Tuning a nanobody against a peptidylprolyl isomerase

The starting design is a nanobody that sits with its third binding loop in a hydrophobic pocket of the target, a peptidylprolyl isomerase. All structures and binding effects here are computed, not measured. Residues are numbered sequentially along each chain, without an antibody numbering scheme.

Target: MKLLYLLPFLLSSAVAADLQIETVHAVQCDTTAQAGDLVSVHYSGFLEDGTKFDSSYDRNSPLSFKLGSGQVIKGWDQGIVGMCPGEKRKLTIPPELGYGSRGIGPIPANAVLIFDTELVDIAGLPKDEL

Starting design: QLQLVESGGGLVQAGGSLRLSCTASGSDQYMGWFRQGPGKEREFVASIETSTGSTYYADSVKGRFTISRDNAKNTLYLQMNSLKSEDTAVYYCAAFQLVYGEWSLDHWGKGTRVTVSS

Folding the sequences together gives this model.
Amino acid sequence: MKLLYLLPFLLSSAVAADLQIETVHAVQCDTTAQAGDLVSVHYSGFLEDGTKFDSSYDRNSPLSFKLGSGQVIKGWDQGIVGMCPGEKRKLTIPPELGYGSRGIGPIPANAVLIFDTELVDIAGLPKDEL
Amino acid sequence: QLQLVESGGGLVQAGGSLRLSCTASGSDQYMGWFRQGPGKEREFVASIETSTGSTYYADSVKGRFTISRDNAKNTLYLQMNSLKSEDTAVYYCAAFQLVYGEWSLDHWGKGTRVTVSS
């Protein structure tokens, strides 16, 4: 019983590999973002204490990348799959799917990352039905 | 297209110093240094946030390495002091945004080799 309490907390807060995905604004569409797509994403990134460390909105320029290719952190490659253009998701990314135990720049070692994401576009996707 | 050219690598004795340079055709949110030692994974070394000048260091190099940037020349420097054999690596300059993983080198140059002899 005590091990069950400690194991879930350790797996979810310290060593857990589970990506948490919350749909903040749902959108219906015929074609969702898939691995291999060139996508454009607006985002704001936060540490667990609420510190904002990055935002594409502050630059007025979404980030474009090939989804599922390892161009971005693993939590993004997993958490953006299935989004419709215009959809917004909050991603809570454990360190194993982020920057791990070594940190980078303002992101400390073993950081849980919280991203507010918006799928802006999927390149080459047909517009709404003609 | 952003171009980054590293220089200043070489052979140096342990306890010595070396200064790396990176000439860049542009900049991004962060300018920084990464390294890959023999048989090791690539790792973050140091960065500077271009808008604020704030600097960040891996624990393994804190107090020994200093990153700096000459904005007029768009040149990034890494002063490496008190070098150890563990600092032997190819050093890569990067201009990056945080969402890009540190373990991708598809967007990085050839690097400059640093060898620390004991």
């Amino acid at each position: 019983m005590k091990l069950l309490y400690l194991l879930p907390f350790l797996l979810s807060s310290a060593v857990a590999a589970d990506l948490q995905i919350e749909t903040v604004h749902a959108v219906q569409c015929d074609t969702t973002a898939q691995a291999g797509d060139l996508v454009s994403v607006h985002y704001s990134g936060f540490l667990e204490d609420g510190t904002k460390f990055d935002s594409s909105y502050d630059r007025n320029s979404p980030l474009s990348f090939k989804l599922g290719s390892g161009q971005v952190i693993k939590g993004w490659d997993q958490g953006i799959v299935g989004m419709c253009p215009g959809e917004k998701r909050k991603l809570t990314i454990p360190p194993e799917l982020g920057y791990g135990s070594r940190g980078i720049g303002p992101i400390p070692a073993n950081a849980v990352l919280i991203f507010d994401t918006e799928l802006v576009d999927i390149a080459g996707l047909p517009k709404d039905e003609l | 297209q952003l171009q980054l050219v590293e220089s200043g690598g070489g052979l140096v004795q342990a306890g010595g110093s070396l200064r790396l340079s990176c000439t860049a055709s542009g900049s991004d949110q962060y300018m920084g240094w990464f390294r890959q030692g023999p048989g090791k994974e690539r790792e973050f070394v140091a960065s500077i946030e271009t808008s604020t000048g704030s600097t960040y260091y891996a624990d393994s190099v804190k107090g020994r390495f200093t990153i700096s940037r000459d904005n007029a020349k768009n040149t990034l420097y890494l002063q490496m002091n008190s070098l150890k054999s563990e600092d032997t690596a190819v050093y890569y300059c990067a201009a990056f945004q945080l969402v890009y993983g540190e373990w991708s080198l598809d967007h990085w140059g050839k690097g400059t080799r640093v060898t620390v002899s004991s």

Binder V99 nestles among target Y43, L63, W76 and F115, and its backbone hydrogen-bonds to target I73 and Y99. Beside it, binder L98 touches target F53 and the loop spanning I104 to I107, while binder Y100 rests on target L63. Binder Y30, F34, F44, Y56 and F96 also gather around that target loop. Binder Q29 and Q97 hydrogen-bond to target D54 and R59, respectively, and binder E41 forms a salt bridge with target R102. Each step mutates the best design so far, called the current lead.

Step 1 is G101R, replacing a glycine that only grazes target Q71, V72 and I73. With G101R introduced, predicted affinity rises, and this becomes the current lead. The arginine lies against target V72 and I73 and makes a backbone-to-backbone hydrogen bond with Q71. Its long carbon stem probably covers nonpolar surface that glycine leaves bare.

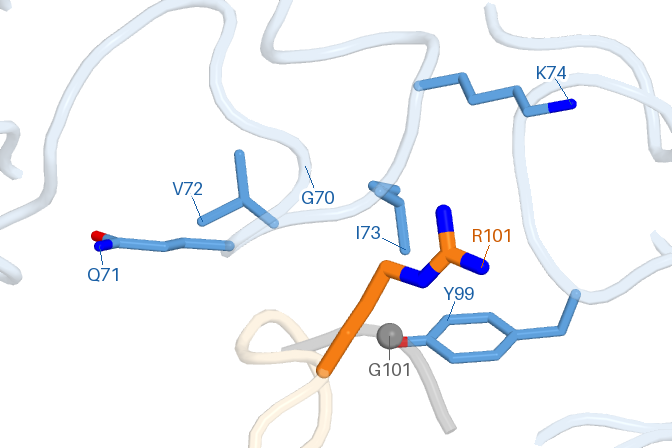
G101R, with the old side chain gray, the new one orange, and target residues including Q71, V72 and I73 blue. Dashes in these pictures mark polar contacts in a single prediction; a bond that most other predictions lack is treated as absent in the text.

Step 2, Y30F, removes the hydroxyl from a ring resting on target P106. The call for Y30F is that predicted binding is about flat, so the current lead stays. Phenylalanine keeps the proline contact, suggesting that the ring matters more than the hydroxyl. Elsewhere, binder W103 loses its contact with target I104.

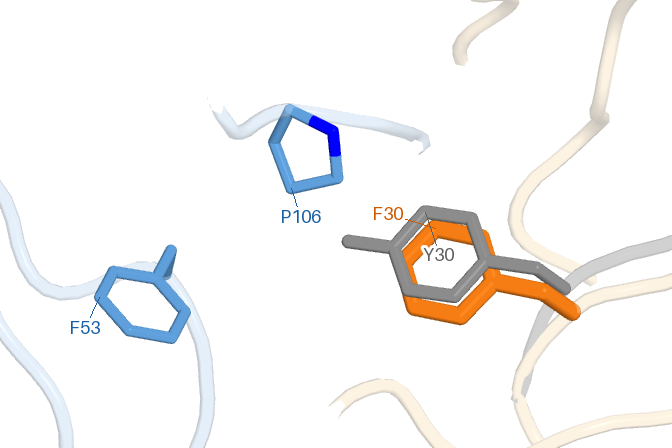
Y30F beside target F53 and P106.

Step 3 is Y30L+Y56H+L98K+Y100F. Binder Y30 and Y56 touch target P106, and binder L98 touches target F53, I104 and P106. Binder Y100 lies on target L63 and V72 and hydrogen-bonds to the S64 backbone. This binder is predicted to be a far weaker hit than the current lead. No reliable bound structure emerges. Lysine in hydrophobic surroundings is one suspect among the four mutations.

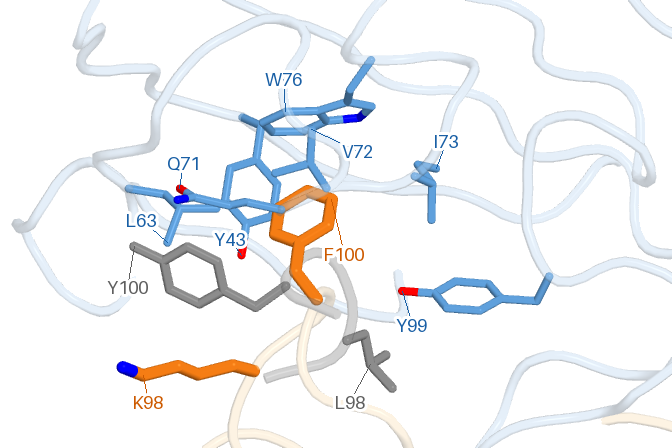
Y100F and L98K with target Y43, L63, V72 and Y99.

Step 4 is Q29R+Y56T+R101H. The old residues contact target D54, G105 and P106, and Q71 through I73, respectively. With these mutations introduced, computed affinity falls. Binder R29 sits against the likewise positive target R59, threonine keeps only target P106, and histidine holds the backbone bond without covering target V72 or I73. Repulsion and thinner packing may both contribute.

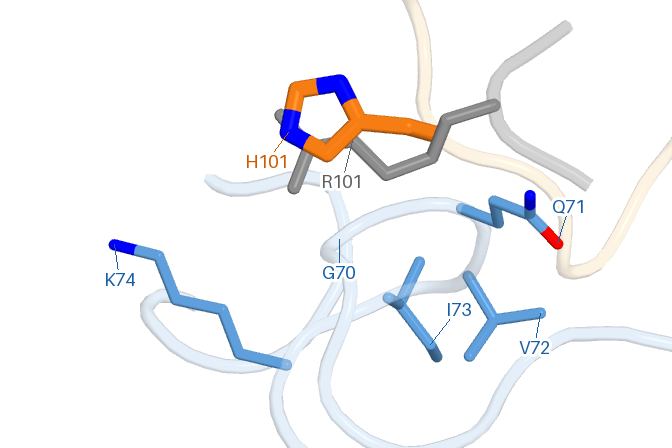
R101H beside target Q71, V72 and I73.

Step 5, V99G+Y100T+R101E, changes the valine in the pocket and its two neighbors along target V72. The prediction here is that binding is sharply down. The model cannot place the binder with confidence. Glycine would leave the pocket empty and loosen the loop, though the other two mutations may share the cost.

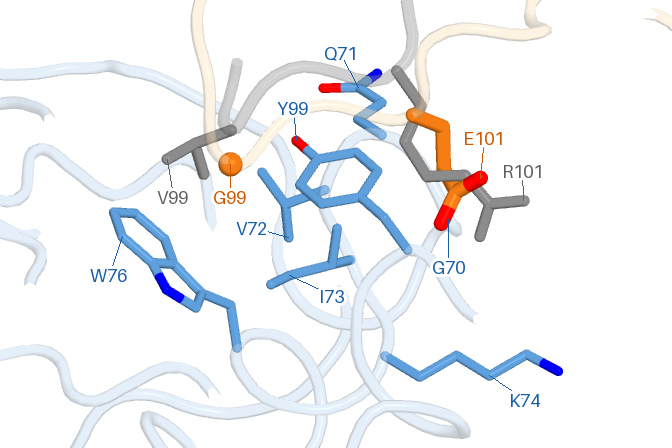
V99G and R101E with target V72, I73, W76 and Y99.

Step 6 is L98R alone, at the leucine touching target F53, I104 and P106. The binder with L98R is a far weaker predicted hit than the current lead. It has no dependable pose, and here a single mutation is responsible. Arginine probably pays heavily to shed water among these nonpolar residues, and may also be too long.

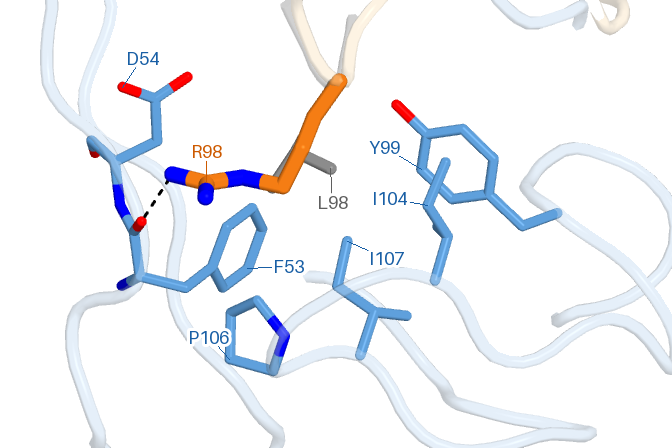
L98R among target F53, I104, P106 and I107.

Step 7, Y30G+L98N+Y100T, replaces two residues touching target P106 and the tyrosine on target L63 and V72. With the three introduced, modelled affinity falls steeply. The binding geometry is uncertain, but each mutation removes nonpolar surface, which plausibly weakens several patches at once.

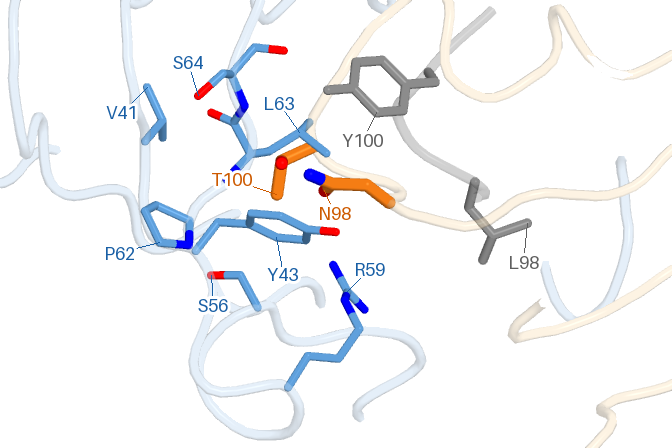
Y100T and L98N, laid onto the earlier design's pose, with target Y43, R59, L63 and S64.

Step 8 is Y30K+Y56I+Y100A+E102R. The first two tyrosines meet target P106, the third meets target L63, S64 and V72, and the glutamate brushes target Q71. The computed call is that binding is far down. There is no trustworthy structure to read, although losing three contacting rings is a likely cause.

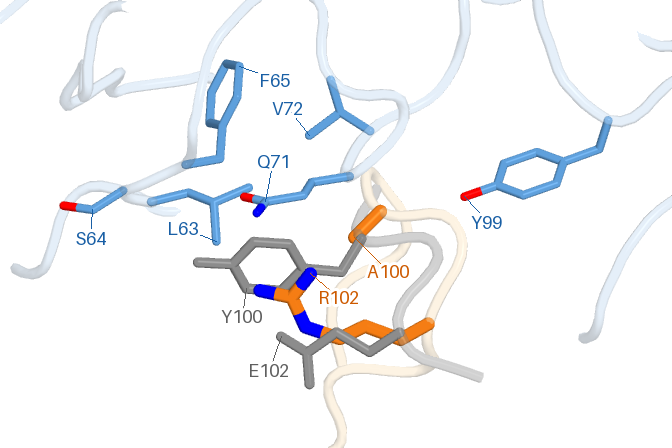
Y100A and E102R with target L63, S64, Q71 and V72.

Step 9, Y56R+F96H+Y100L+E102D, revisits three of those positions and also changes the phenylalanine on target I104. This variant is expected to be a much weaker hit than the current lead. Its placement is unresolved. Arginine and histidine may be too polar for the target loop, and leucine cannot supply a side-chain hydrogen bond.

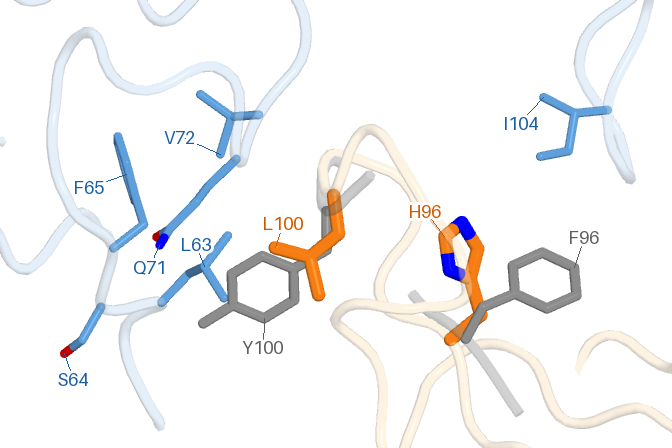
Y100L and F96H with target L63, S64, V72 and I104.

Step 10 is Q29I+Y56L+Y100Q+R101Q, altering the partners of target D54, of G105 and P106, and of the surface around L63 and V72. With these in place, predicted affinity drops. Hydrogen bonds to target D54, S64 and Q71 disappear, isoleucine leans on target R59, and leucine retains only target P106. Binder Q100 lacks the tyrosine's packing, and binder E49 nears the similarly negative target D54. The cost seems spread across the interface.

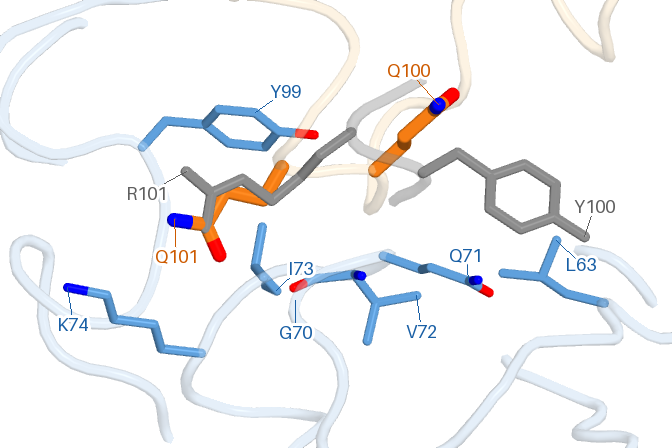
R101Q and Y100Q with target L63, Q71, V72 and Y99.

Step 11, Y100A+R101G+W103S, shrinks three large side chains that between them cover target L63, V72, I73 and I104. The call for this trio is that predicted binding is heavily down. No convincing complex is found. Undoing G101R presumably contributes, but the shares cannot be separated.

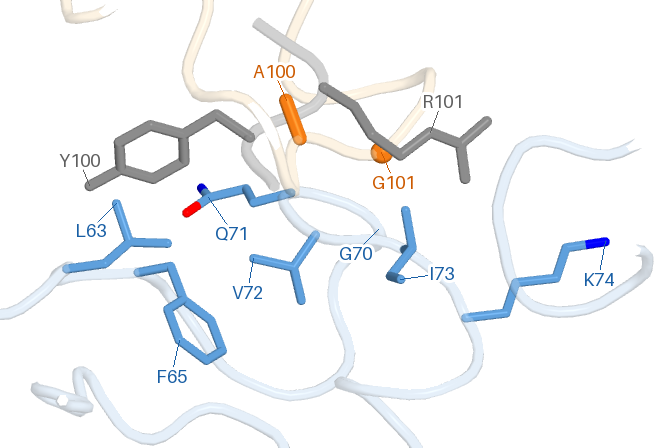
R101G and Y100A with target L63, Q71, V72 and I73.

Step 12 is Y30F+E49R+Q97R+E102F. The tyrosine rests on target P106, binder E49 has no steady partner, the glutamine now only skims target R59 and L63, and binder E102 skims target Q71. This binder is a stronger predicted hit than the current lead, and all four mutations carry forward. Binder R49 hydrogen-bonds to the target F53 backbone, and binder F102 takes over from W103 against target I104. Binder F30 keeps its proline contact, while R97 makes little contact. The new bond and the removal of negative charge near target D54 may help, though neither is isolated.

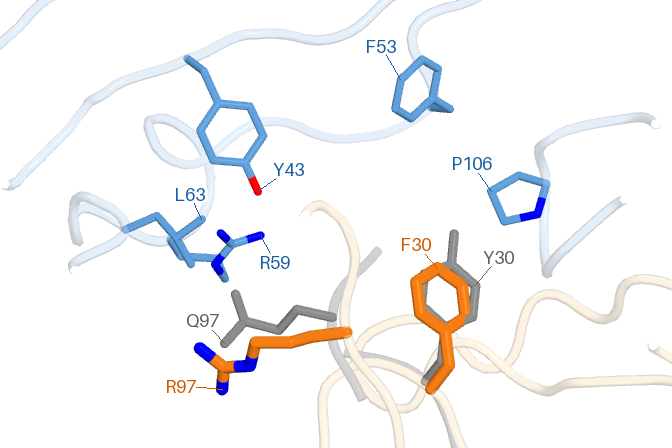
Y30F and Q97R with target F53, R59, L63 and P106.

Step 13, V99G+Y100V+F102E, changes the pocket valine, the tyrosine bonded to target S64 and the new ring on target I104. With these introduced, computed affinity falls a long way. Glycine keeps both backbone hydrogen bonds but none of the pocket packing. Binder V100 loses target S64 and V72, and the glutamate finds no stable partner. Backbone bonds apparently cannot make up for the missing side chains.

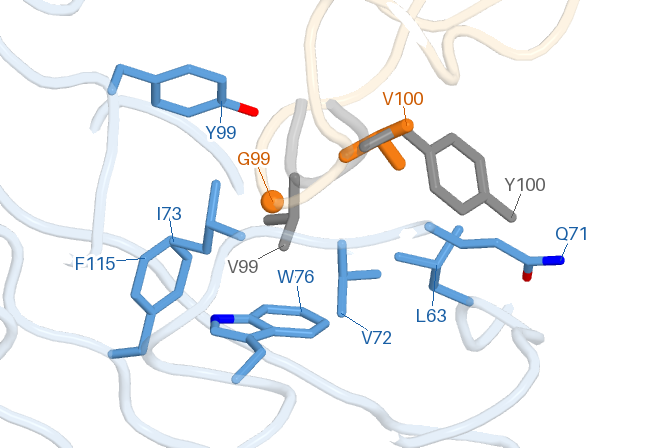
V99G and Y100V with target L63, I73, W76 and F115.

Step 14 is Y100L+R101G+L105I. The tyrosine and arginine cover target L63, V72 and I73, whereas binder L105 has no lasting contact. The modelled call is that binding is down. Binder L100 and G101 keep their own backbone bonds but lose that packing, the bond to target S64 goes, and the isoleucine remains unengaged. Side-chain coverage again looks important.

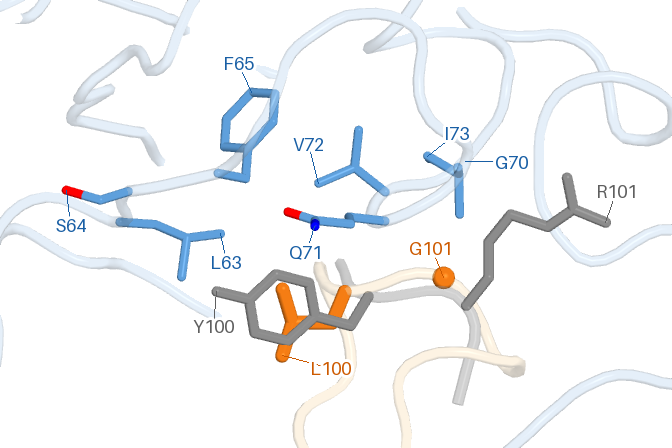
Y100L and R101G with target L63, S64, V72 and I73.

Step 15, Y56S+V99W+Y100F, changes the tyrosine on target G105 and P106, the pocket valine and the tyrosine beside it. The variant is predicted to be a weaker hit than the current lead. Tryptophan does enter the pocket, even hydrogen-bonding to target Y43. However, binder F100 leaves target L63, S64 and V72 for Q71, and serine loses target P106. The larger anchor may displace its neighbors, or the other mutations may outweigh it.

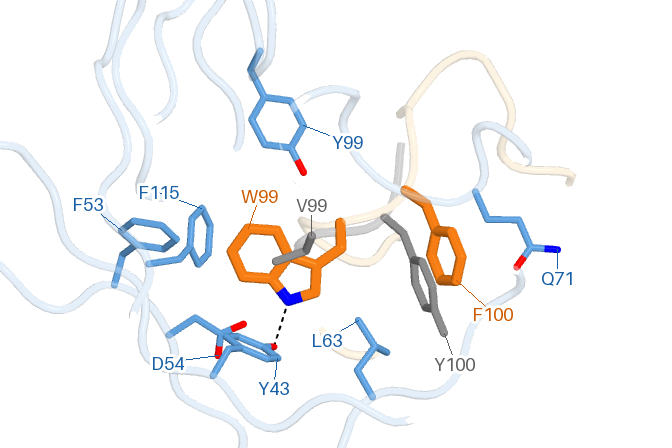
V99W and Y100F with target Y43, F53, L63, Q71 and F115.

Step 16 is T52S+W103S+L105I. Of the old residues, only the tryptophan has a steady contact, now with target Y99. With these mutations introduced, predicted affinity rises, and all three join the current lead. Neither serine engages the target and isoleucine just brushes target I104, so their own contacts do not explain the gain. The loop may settle differently: binder R49 gains a salt bridge to target D54, and binder L98 and R101 gain hydrogen bonds to target Y43 and G70, respectively.

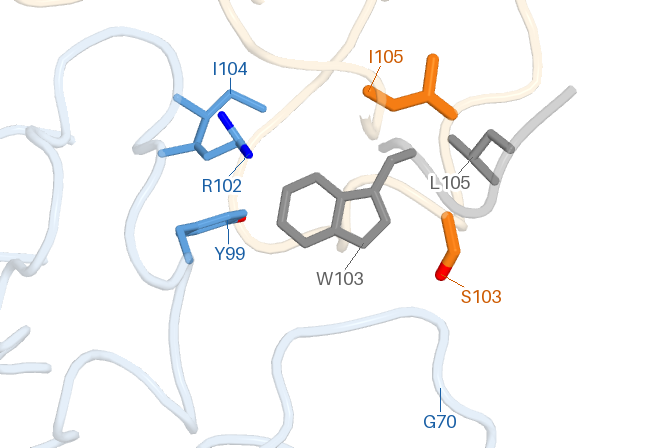
W103S and L105I with target G70, Y99, R102 and I104.

Step 17 is S47F+Y56W+R101P+F102Y. The serine and phenylalanine lightly touch the target loop on which binder Y56 rests. The arginine now hydrogen-bonds to target G70, Q71 and V72 and forms a salt bridge with D77. The call is that predicted binding is steeply down. All three new aromatics contact the target loop, but binder F34 and F44 lose it, suggesting crowding. Proline, lacking both charge and a backbone NH, keeps only a contact with target V72.

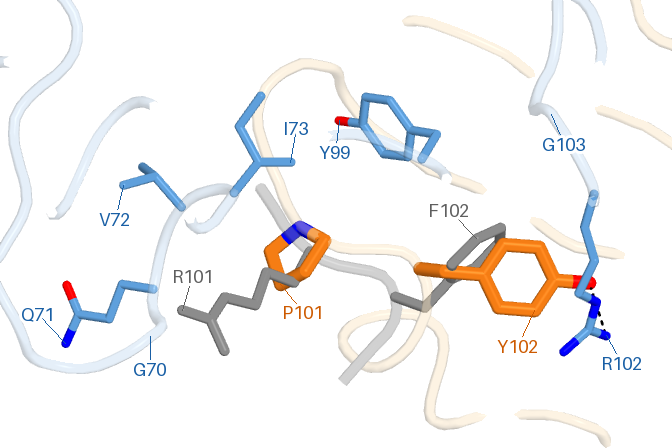
R101P and F102Y with target G70, Q71, V72 and R102.

Step 18 is Q29K+S47N+R49W+L98K. Binder Q29 and R49 both bond to target D54, the serine grazes target G105, and the leucine lies among target F53, D54, Y99, P106 and I107. This binder is a far weaker computed hit than the current lead. No credible pose results, as with every replacement of binder L98, and disturbing the partners of target D54 may add to the loss.

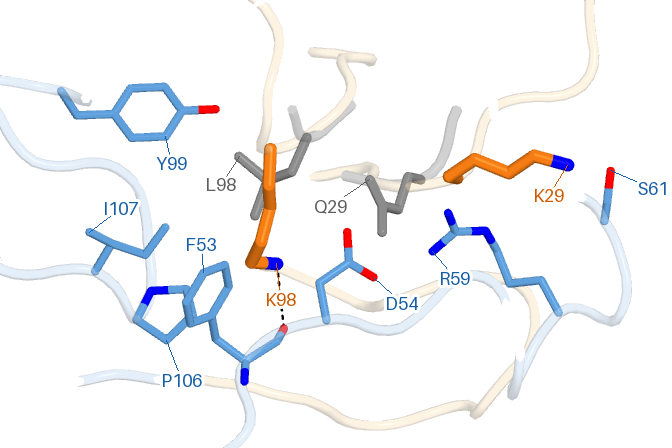
L98K and Q29K with target F53, D54, R59 and P106.

The best design is the one from step 16, carrying Y30F+E49R+T52S+Q97R+G101R+E102F+W103S+L105I. It is predicted to bind far better than the start, with a confidently modelled interface.

Final design: QLQLVESGGGLVQAGGSLRLSCTASGSDQFMGWFRQGPGKEREFVASIRTSSGSTYYADSVKGRFTISRDNAKNTLYLQMNSLKSEDTAVYYCAAFRLVYRFSSIDHWGKGTRVTVSS

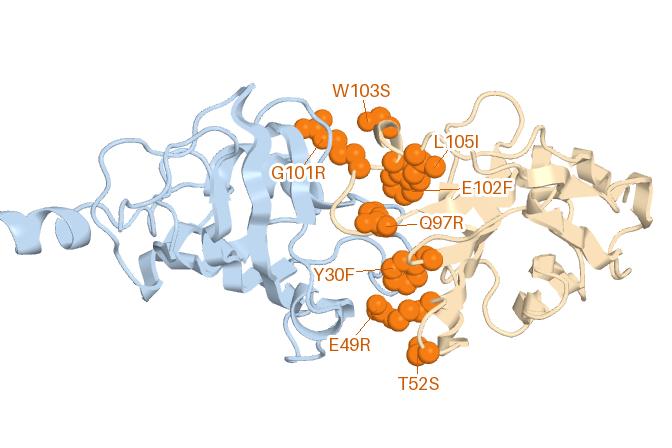
The final complex, with the target pale blue, the binder pale orange and side chains that differ from the start as orange spheres.

The predictions favor an interface carried by binder positions 98 to 101. They favor leucine at 98 against target F53 and P106, a compact hydrophobic valine at 99 in the pocket, and tyrosine at 100 to cover target L63 and V72 while bonding to S64. At binder 101 they favor arginine, which runs along target G70 to V72 and reaches D77. Single mutations support the choices at 98 and 101, while those at 99 and 100 rest on combinations.

Around this core, the favored binder keeps aromatic rings at 30, 34, 44, 56 and 96 against target I104 to P106, with either tyrosine or phenylalanine at 30. It offers target D54 hydrogen-bond donors from binder Q29 and R49. The predictions argue against charged or polar side chains at binder 98, trimming 99 to 101, and proline at 101. More tentatively, they also discourage positive charge beside target R59 and extra bulk around the target loop bearing I104.